# Substitutions in an antibody Fv against nitrogen regulatory protein P-II

The target is nitrogen regulatory protein P-II, a small bacterial signalling protein that helps control nitrogen metabolism. The site is a largely helical face, bordered by strands and a loop, where charged side chains lie beside a hydrophobic patch.

Target sequence: MKKLEIVIQPEKLEDLKGILDDCQANGLMITNIMGYGNQKGHKKIYRGAEYSVNLLPKVKVETIVEPDTAEKIIKRVVDEIQTGTYGDGKIFVYEVQDAVRIRTGERGSNAL

Starting Fv: VH: QVQLVQSGAEVKKPGSSVKVSCKASGYTFTLNDNSWVRQAPGQGLEYLGNIFAFLGTENYNEKFKGRVTITADKSTSTAYMELSSLRSEDTAVYYCARDDINLEIFKIDYVWGQGTMVTVSS VL: DVVMTQSPLSLPVTLGQPASISCRSSQSLVTSNGNNYLNWFQQRPGQSPRRLIYKASNRDSGVPDRFSGSGSGTDFTLKISRVEAEDVGVYYCMQDLETLDTFGQGTKLEIK

Folding the sequences together gives this model.
Amino acid sequence: MKKLEIVIQPEKLEDLKGILDDCQANGLMITNIMGYGNQKGHKKIYRGAEYSVNLLPKVKVETIVEPDTAEKIIKRVVDEIQTGTYGDGKIFVYEVQDAVRIRTGERGSNAL
Amino acid sequence: QVQLVQSGAEVKKPGSSVKVSCKASGYTFTLNDNSWVRQAPGQGLEYLGNIFAFLGTENYNEKFKGRVTITADKSTSTAYMELSSLRSEDTAVYYCARDDINLEIFKIDYVWGQGTMVTVSS
Amino acid sequence: DVVMTQSPLSLPVTLGQPASISCRSSQSLVTSNGNNYLNWFQQRPGQSPRRLIYKASNRDSGVPDRFSGSGSGTDFTLKISRVEAEDVGVYYCMQDLETLDTFGQGTKLEIK
Repeated sequence: MKKLEIVIQPEKLEDLKGILDDCQANGLMITNIMGYGNQKGHKKIYRGAEYSVNLLPKVKVETIVEPDTAEKIIKRVVDEIQTGTYGDGKIFVYEVQDAVRIRTGERGSNAL
Repeated sequence: QVQLVQSGAEVKKPGSSVKVSCKASGYTFTLNDNSWVRQAPGQGLEYLGNIFAFLGTENYNEKFKGRVTITADKSTSTAYMELSSLRSEDTAVYYCARDDINLEIFKIDYVWGQGTMVTVSS
Repeated sequence: DVVMTQSPLSLPVTLGQPASISCRSSQSLVTSNGNNYLNWFQQRPGQSPRRLIYKASNRDSGVPDRFSGSGSGTDFTLKISRVEAEDVGVYYCMQDLETLDTFGQGTKLEIK
């Protein structure tokens, strides 16, 4: 199983939800976050010190899916969630060793 | 600029196997599909399958499942297609193709190799 | 498998005249985000195929603007506004909505 952690601009959340629904992803966790990074053209000089100030709102979406579903999602997100601007987002992929449904004890894909 | 260079032509006997290579140059071998397509003489394009190298997931045309194996070597930027139990009907030009996805510049190109002629005859 | 059906299979055209090639899929290729996962390829005699159109209507890099794609869902069309001698070859539609791609039969374009 793969965990996809998808960090995008808030404006793209509805598009991402459409992609996940088309790919039949089971369950999503959505978190509002602040992303920090060094963006071109965002440098300031304040009291003689140069620094980059770039703290932007982002949305983190997490889902756990089978590898074939992960392939579909990654391809769709890369193809469709492009804006042509800095900070289009990132996808982090994790291996999920196992999953357990607390109520029933079901394991693996059955716990999703 | 991406180029796909395939291994040379092969002549094979029925019942044997062939392994065709496809080496990418000019970029990284990261978020792409490596697809294999064949074309029998005078015929149209027929999709064999692909490997999504990022995850290692493989998809095969059911017509060839069990005879075709697609693999990738990330360290050499090379994809492979192996077709076993060859028949005369497998005589074709075998193409590799791929999406070239670069997340930094958000560019997606679709590139084909030059083709590899595989002739199956007694 | 998604079956792709092209018509006509043979297309003789007079130089300078328009040409039109039809492609129909057995399943809808439009997603919830409005994208149509339909591509057009050109194969000139003795050459590897080359992509002309992606997502039904977008010209690939370096493709002359006399080529245009249209359609949505299950019915798609490739048009050449004025056929040139270099346009001789076989044209294929291909769907890439599913992880396993499928091609149409091809349309052979010839100069009368």

The structures and the effects on binding are all a prediction model's best guesses, and none has been measured. Binder residues carry H: for the heavy chain or L: for the light chain, and residues without a prefix belong to the target. Numbering runs sequentially along each chain and follows no antibody scheme.

At the outset, CDR-H2 lies against the helix around Glu71 and Ile74, CDR-H3 meets it near Val78 and Asp79, and CDR-L1 spans from Glu80 to Asp22. Each round is built on, and compared with, the best design so far, called the working design.

## Round 1: H:Asp33Leu and H:Leu55His

With H:Asp33Leu and H:Leu55His together, affinity is predicted to fall sharply. H:Asp33 in CDR-H1 forms a salt bridge with Lys75, despite sitting near the like charge of Glu71. H:Leu55 in CDR-H2 rests against Ala70, Glu71 and Ile74.

The variant cannot be placed reliably on the target, so its contacts are unknown. Removing a charge partner and making a hydrophobic contact more polar could each hurt. The starting Fv remains the working design.

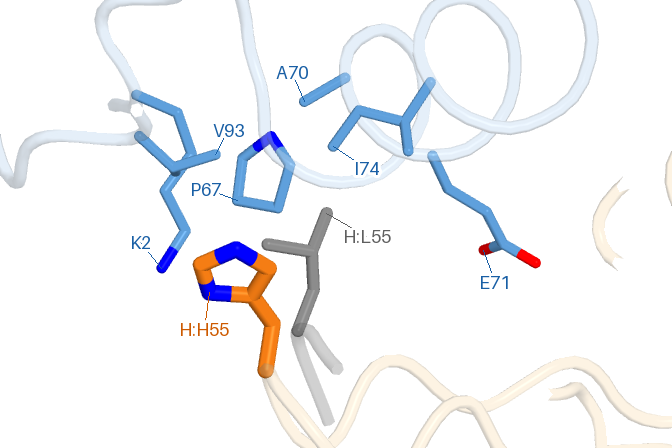
H:Leu55His, with the variant laid onto the earlier pose near Ala70, Glu71 and Ile74, shows the old side chain in gray, the new one in orange and target residues in blue. Only one of the repeated predictions is pictured each time, with dashes for its possible hydrogen bonds; some don't hold up in repeat predictions, and the text doesn't count them.

## Round 2: H:Ile108Arg

Once H:Ile108Arg is in the sequence, predicted affinity is higher. At this CDR-H3 position, isoleucine merely leans on Asp79, whereas arginine forms a salt bridge with it. Giving the carboxylate a positive partner seems to outweigh the loss of a contact between H:Phe106 and Gln82. The arginine is carried forward.

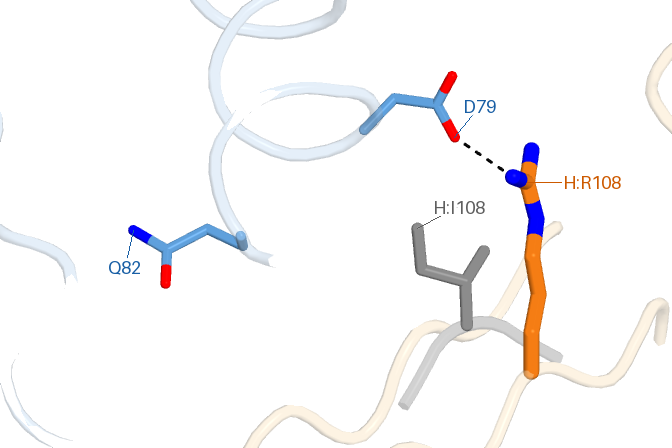
H:Ile108Arg is shown beside Asp79 and Gln82.

## Round 3: H:Leu31Ile and H:Arg108Ile

All told, the variant with H:Leu31Ile and H:Arg108Ile is expected to bind more weakly. H:Leu31 in CDR-H1 sits against Val78, while isoleucine only grazes Ile74 and Val78. H:Ile108 gives up the Asp79 salt bridge, although H:Ile101 regains Val78 and H:Phe106 regains Gln82.

Undoing round 2 could account for the decline, so the effect of H:Ile31 is unresolved. Neither substitution is kept.

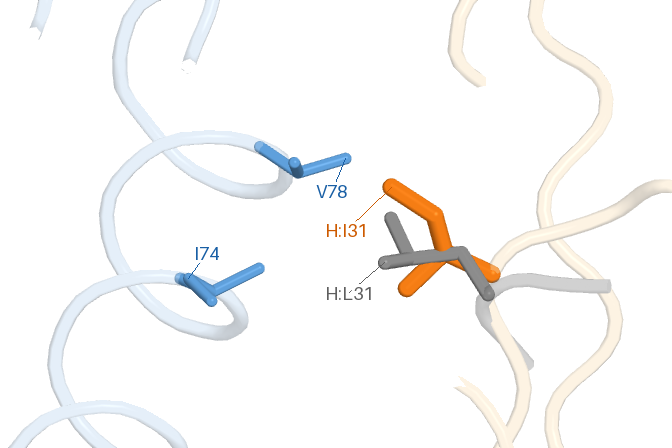
H:Leu31Ile is shown with Ile74 and Val78.

## Round 4: H:Phe29Ser

Set against the working design, the H:Phe29Ser variant has better predicted binding. Neither side chain at this CDR-H1 position keeps a contact with the target. Elsewhere, H:Asn50 gains a hydrogen bond to Glu71 and H:Ile101 settles against Val78, while L:Thr99 eases off Lys72.

The benefit is presumably indirect, perhaps through the way the loops sit once the bulky ring is gone. H:Ser29 joins the working design.

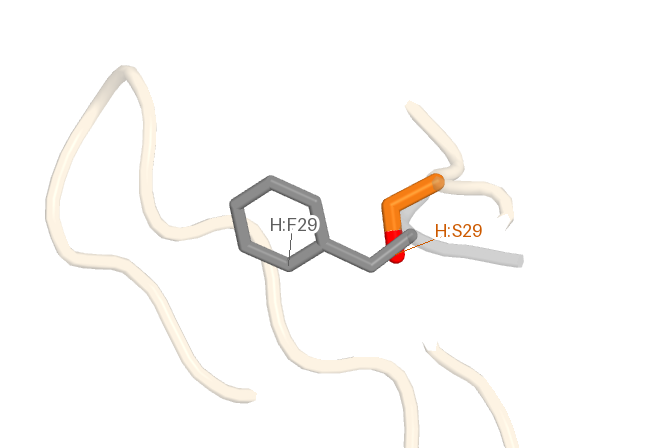
H:Phe29Ser is shown with no target residue near enough to draw.

## Round 5: L:Thr31Pro

Put simply, L:Thr31Pro is predicted to loosen the binder's hold. The threonine in CDR-L1 lies against Arg76, and proline keeps that contact and adds Asp22. However, two nearby hydrogen bonds disappear: L:Asn33 to the Asp15 backbone, and L:Asn35 to Glu80.

Proline restricts the backbone and may hold these neighbours out of position. The threonine stays.

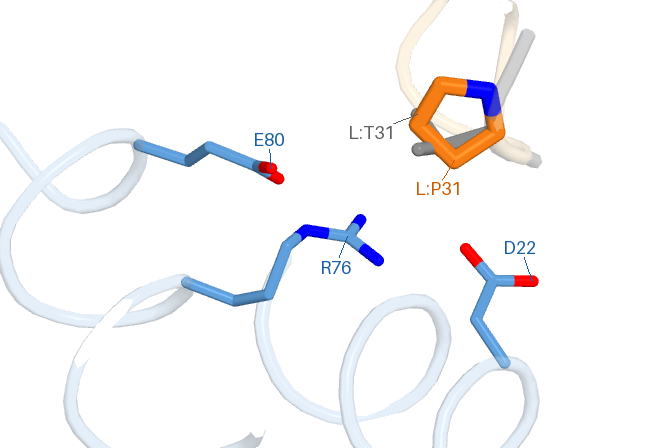
L:Thr31Pro is shown among Asp22, Arg76 and Glu80.

## Round 6: H:Asn59Met

With H:Asn59Met, affinity is expected to drop steeply. The asparagine in CDR-H2 donates a hydrogen bond to Glu71, while methionine finds no lasting partner. H:Asn50 also loses its bond to Glu71, and H:Asp33 no longer lies as close to Glu71 or Lys75.

New contacts from H:Thr57 to Glu71 and from L:Tyr37 to Arg76 do not compensate. The amide probably supports a polar network that methionine cannot, and H:Asn59 is retained.

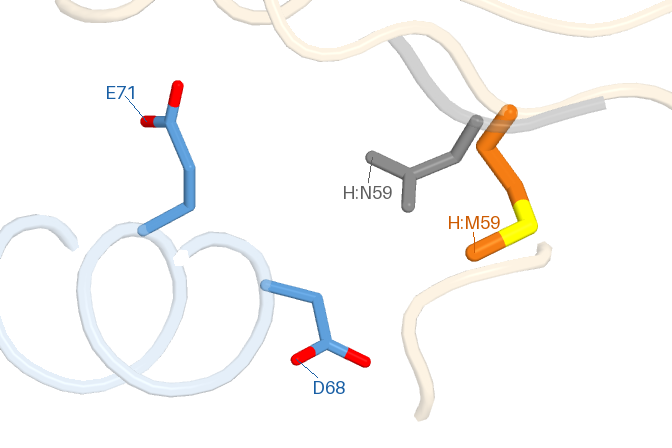
H:Asn59Met is shown near Asp68 and Glu71.

## Round 7: H:Thr57Val and H:Tyr110Leu

Once H:Thr57Val and H:Tyr110Leu are in place, computed affinity rises. In CDR-H2, valine gives up threonine's hydrogen bond to Glu71 but keeps Pro67 and adds a contact with Asp68. In CDR-H3, neither H:Tyr110 nor H:Leu110 engages the target consistently.

Further off, H:Leu103 gains a backbone-to-backbone hydrogen bond with Ile91, H:Phe106 reaches Ile8 and H:Leu55 reaches Lys2, while CDR-L1 loses hydrogen bonds to Gly18 and Glu80. Closer engagement of the target's strands may explain the gain, though neither substitution can be credited alone. Both are carried forward.

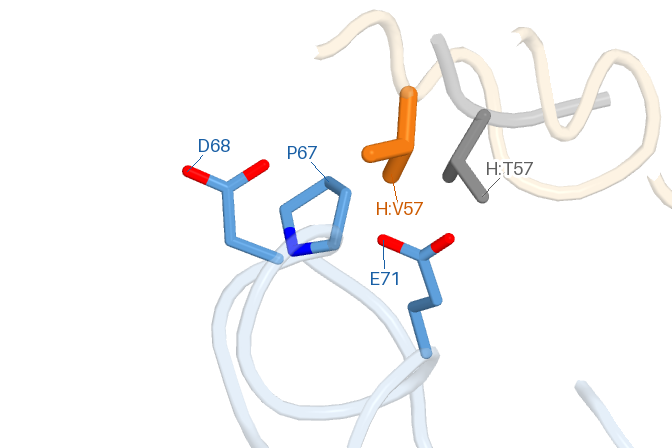
H:Thr57Val is shown with Pro67, Asp68 and Glu71.

## Round 8: L:Thr99Phe

On balance, the L:Thr99Phe variant is predicted to bind about as well as the working design. The threonine in CDR-L3 only brushes Lys72, and the larger ring finds no stable contact at all. The position appears peripheral, and the threonine stays.

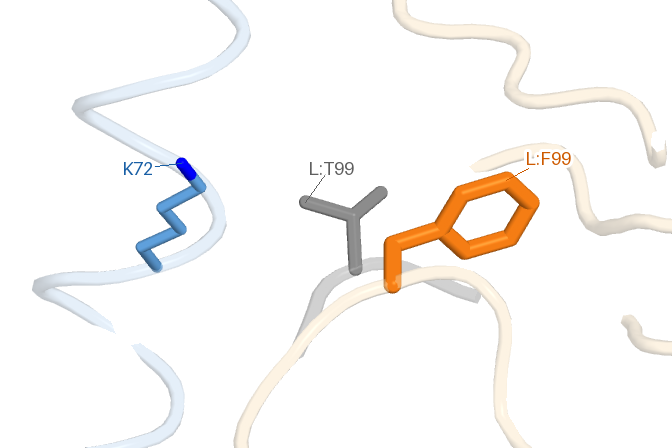
L:Thr99Phe is shown near Lys72.

## Round 9: H:Arg108Ile

Compared with the working design, the H:Arg108Ile variant has worse predicted binding. By now the arginine lies along Lys75 and Val78 and bridges to Asp79, tolerating the lysine's nearby positive charge. Isoleucine keeps only Val78.

The rest of CDR-H3 also loses ground: H:Leu103 drops its backbone bond to Ile91, H:Ile105 leaves Tyr86 and H:Phe106 leaves Ile8. This agrees with round 2 and suggests that the arginine helps anchor the loop. It is retained.

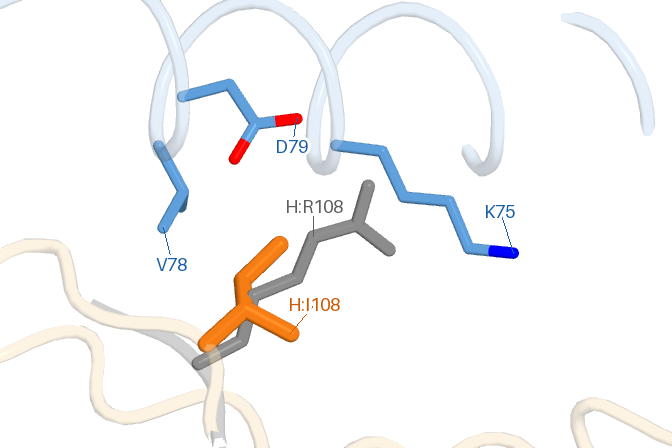
H:Arg108Ile is shown with Lys75, Val78 and Asp79.

## Round 10: L:Tyr37Lys

In short, L:Tyr37Lys leaves the predicted grip much as it is. The tyrosine in CDR-L1 covers Arg76, Asp79 and Glu80 and hydrogen-bonds to Glu80. Lysine forms salt bridges with both acids but brings its charge close to Arg76.

Meanwhile, L:Ser32 regains its bond to the Gly18 backbone, and L:Asp96 comes near the like charge of Asp79. Gains and costs plausibly cancel, and the tyrosine stays.

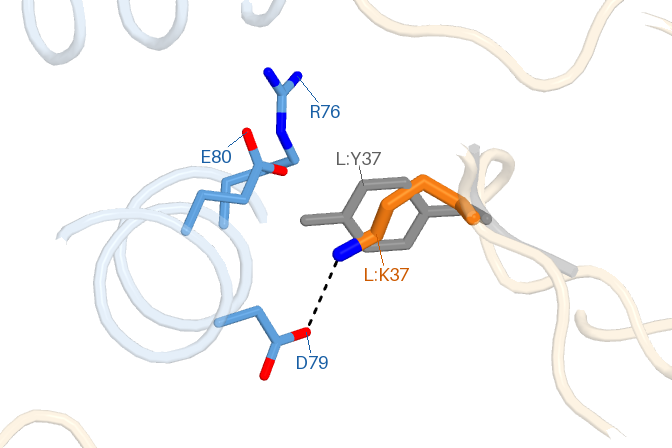
L:Tyr37Lys is shown beside Arg76, Asp79 and Glu80.

## Round 11: L:Ser32Asn

With L:Ser32Asn, affinity is expected to stay about level. The serine in CDR-L1 hydrogen-bonds to Asp22 through both backbone and side chain. Asparagine does the same and adds bonds to Asp21 and the Gly18 backbone, while L:Asn33 recovers its bond to Glu80.

The extra bonds bring no clear benefit, perhaps because they only replace bonds to water. The working design keeps serine.

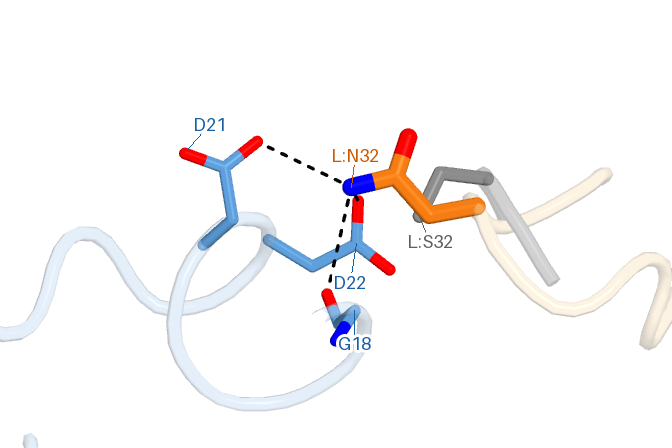
L:Ser32Asn is shown with Gly18, Asp21 and Asp22.

## Round 12: H:Leu55Tyr and L:Ser32Asp

Once H:Leu55Tyr and L:Ser32Asp are both present, predicted affinity is far lower. Tyrosine keeps the leucine's contacts with Lys2 and Ile74 but trades Ala70 and Glu71 for Val93. H:Phe54 loses Val93, and the backbone bond from H:Leu103 to Ile91 breaks.

L:Asp32 keeps the backbone bond to Asp22 but puts a negative charge beside Asp21 and Asp22. Crowding by the ring and charge repulsion are both plausible causes, and a regained bond from L:Asn33 to Glu80 does not make up the loss. Neither substitution is kept.

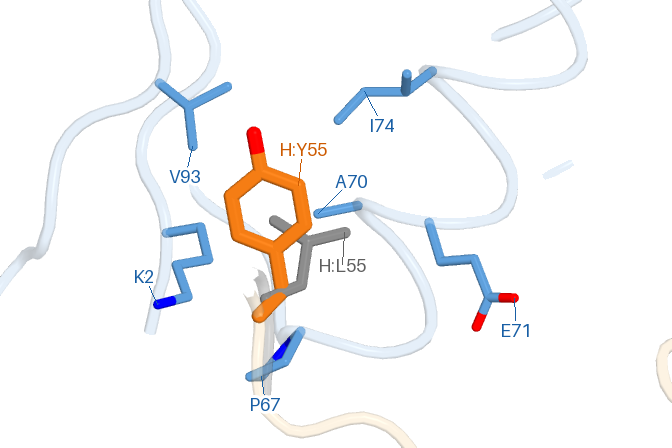
H:Leu55Tyr is shown among Lys2, Ala70, Glu71, Ile74 and Val93.

## Round 13: H:Leu55Phe and L:Thr31Pro

All told, the variant with H:Leu55Phe and L:Thr31Pro is modelled as binding much more weakly. Phenylalanine keeps the leucine's partners and adds Pro67, and H:Ile101 picks up Lys75. But H:Val57 loses Pro67, and both H:Asn50 and H:Asn59 lose their bonds to Glu71. L:Pro31 touches Arg76, as threonine does.

The ring may displace its CDR-H2 neighbours, but the proline is unfavorable by itself in round 5, so the blame cannot be apportioned. The working design is unchanged.

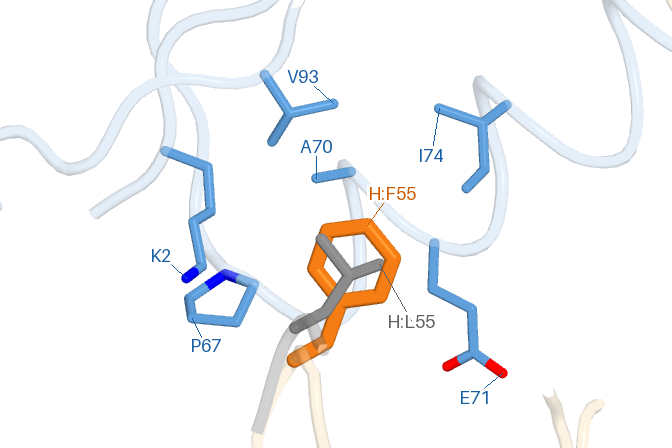
H:Leu55Phe is shown among Lys2, Pro67, Ala70, Glu71 and Ile74.

## Round 14: H:Phe106Ile

Weighed against the working design, the H:Phe106Ile variant comes out worse in computed binding. This CDR-H3 phenylalanine now occupies a pocket lined by Ile8, Val77, Val78, Ile81, Thr83, Gly89, Lys90 and Ile91. Isoleucine reaches only Val78 and Gly89.

H:Leu103 loses its backbone bond to Ile91 and H:Phe52 leaves Lys75, although H:Arg108 lies closer against Asp79. The smaller, branched side chain apparently cannot fill the pocket, so phenylalanine stays.

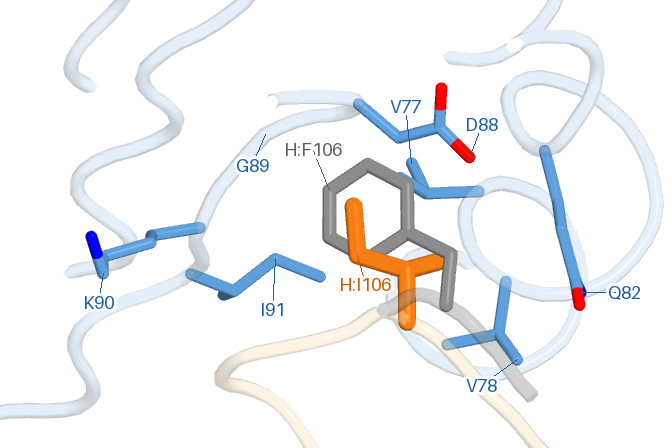
H:Phe106Ile is shown with Val77, Val78, Gly89, Lys90 and Ile91.

## Round 15: H:Leu31Val

Put simply, H:Leu31Val is predicted to make the binder hold more tightly. H:Leu31 no longer has a persistent contact with the target, and valine makes none either. The contacts do not explain this gain. H:Val31 is carried forward.

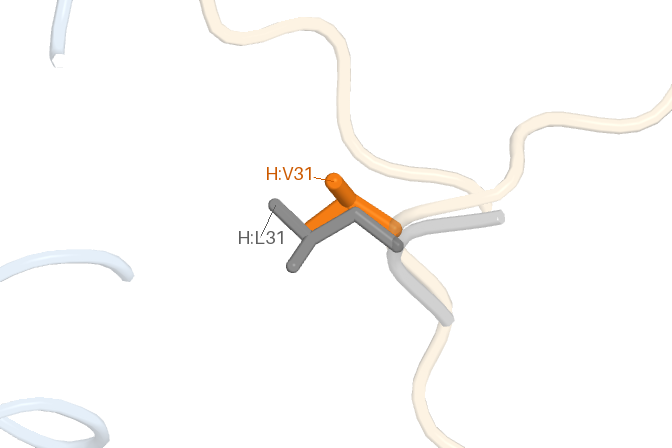
H:Leu31Val is shown with no target residue close enough to include.

## Round 16: H:Leu103Tyr and H:Phe106Asp

With H:Leu103Tyr and H:Phe106Asp, affinity is predicted to decrease greatly. H:Leu103 meets Ile91 through both packing and a backbone bond, whereas tyrosine lies against Val78. H:Asp106 keeps none of the phenylalanine's pocket contacts. The whole binder shifts, with H:Glu104 coming away from Lys90 and H:Arg108 from Lys75.

A carboxylate should suit this largely nonpolar pocket poorly, though the tyrosine may contribute too. Neither substitution is kept.

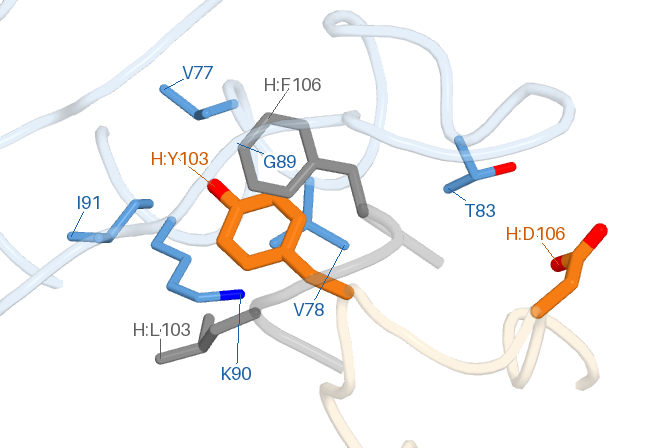
H:Phe106Asp and H:Leu103Tyr are shown near Val78, Thr83, Lys90 and Ile91, with the old binder laid onto the new pose.

## The resulting design

The best design overall is the one from round 15, carrying H:Phe29Ser, H:Leu31Val, H:Thr57Val, H:Ile108Arg and H:Tyr110Leu with an unchanged light chain. It is predicted to bind far better than the start, and its interface is modelled with confidence.

Final Fv: VH: QVQLVQSGAEVKKPGSSVKVSCKASGYTSTVNDNSWVRQAPGQGLEYLGNIFAFLGVENYNEKFKGRVTITADKSTSTAYMELSSLRSEDTAVYYCARDDINLEIFKRDLVWGQGTMVTVSS VL: DVVMTQSPLSLPVTLGQPASISCRSSQSLVTSNGNNYLNWFQQRPGQSPRRLIYKASNRDSGVPDRFSGSGSGTDFTLKISRVEAEDVGVYYCMQDLETLDTFGQGTKLEIK

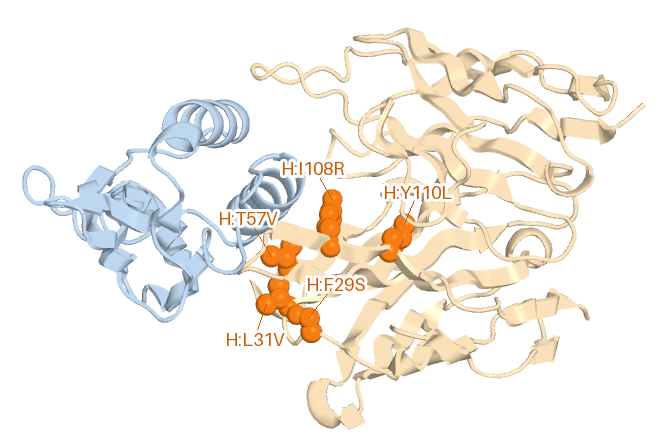
The whole final complex is shown with the target in pale blue, the binder in pale orange and the side chains that differ from the start as orange spheres.

## What this target wants from a binder

The predictions favor a CDR-H3 that combines a hydrophobic anchor with a charged one. H:Phe106 places an aromatic ring in the pocket between Val78 and Ile91, and H:Arg108 offers a long, positive side chain to Asp79. Alongside them, H:Leu103 pairs its backbone with Ile91, and H:Glu104 forms a salt bridge with Lys90.

In CDR-H2, they favor hydrogen-bonding amides at H:Asn50 and H:Asn59 facing Glu71, with nonpolar side chains at H:Phe52, H:Phe54, H:Leu55 and H:Val57. Leucine is the safest choice at H:55, as is aspartate at H:33 opposite Lys75, although their replacements appear only in pairs. Smaller residues at H:Ser29 and H:Val31 also help predicted binding without steady contact.

CDR-L1 supplies polar partners for Asp22 and Glu80. It tolerates L:Asn32 or L:Lys37, but their extra polar contacts bring no clear predicted gain.

The predictions argue against proline at L:31, methionine at H:59 and isoleucine at H:106 or H:108. With less certainty, they also argue against a ring at H:55, an acid at L:32 beside Asp21 and Asp22, and a negative charge in the pocket that H:Phe106 fills.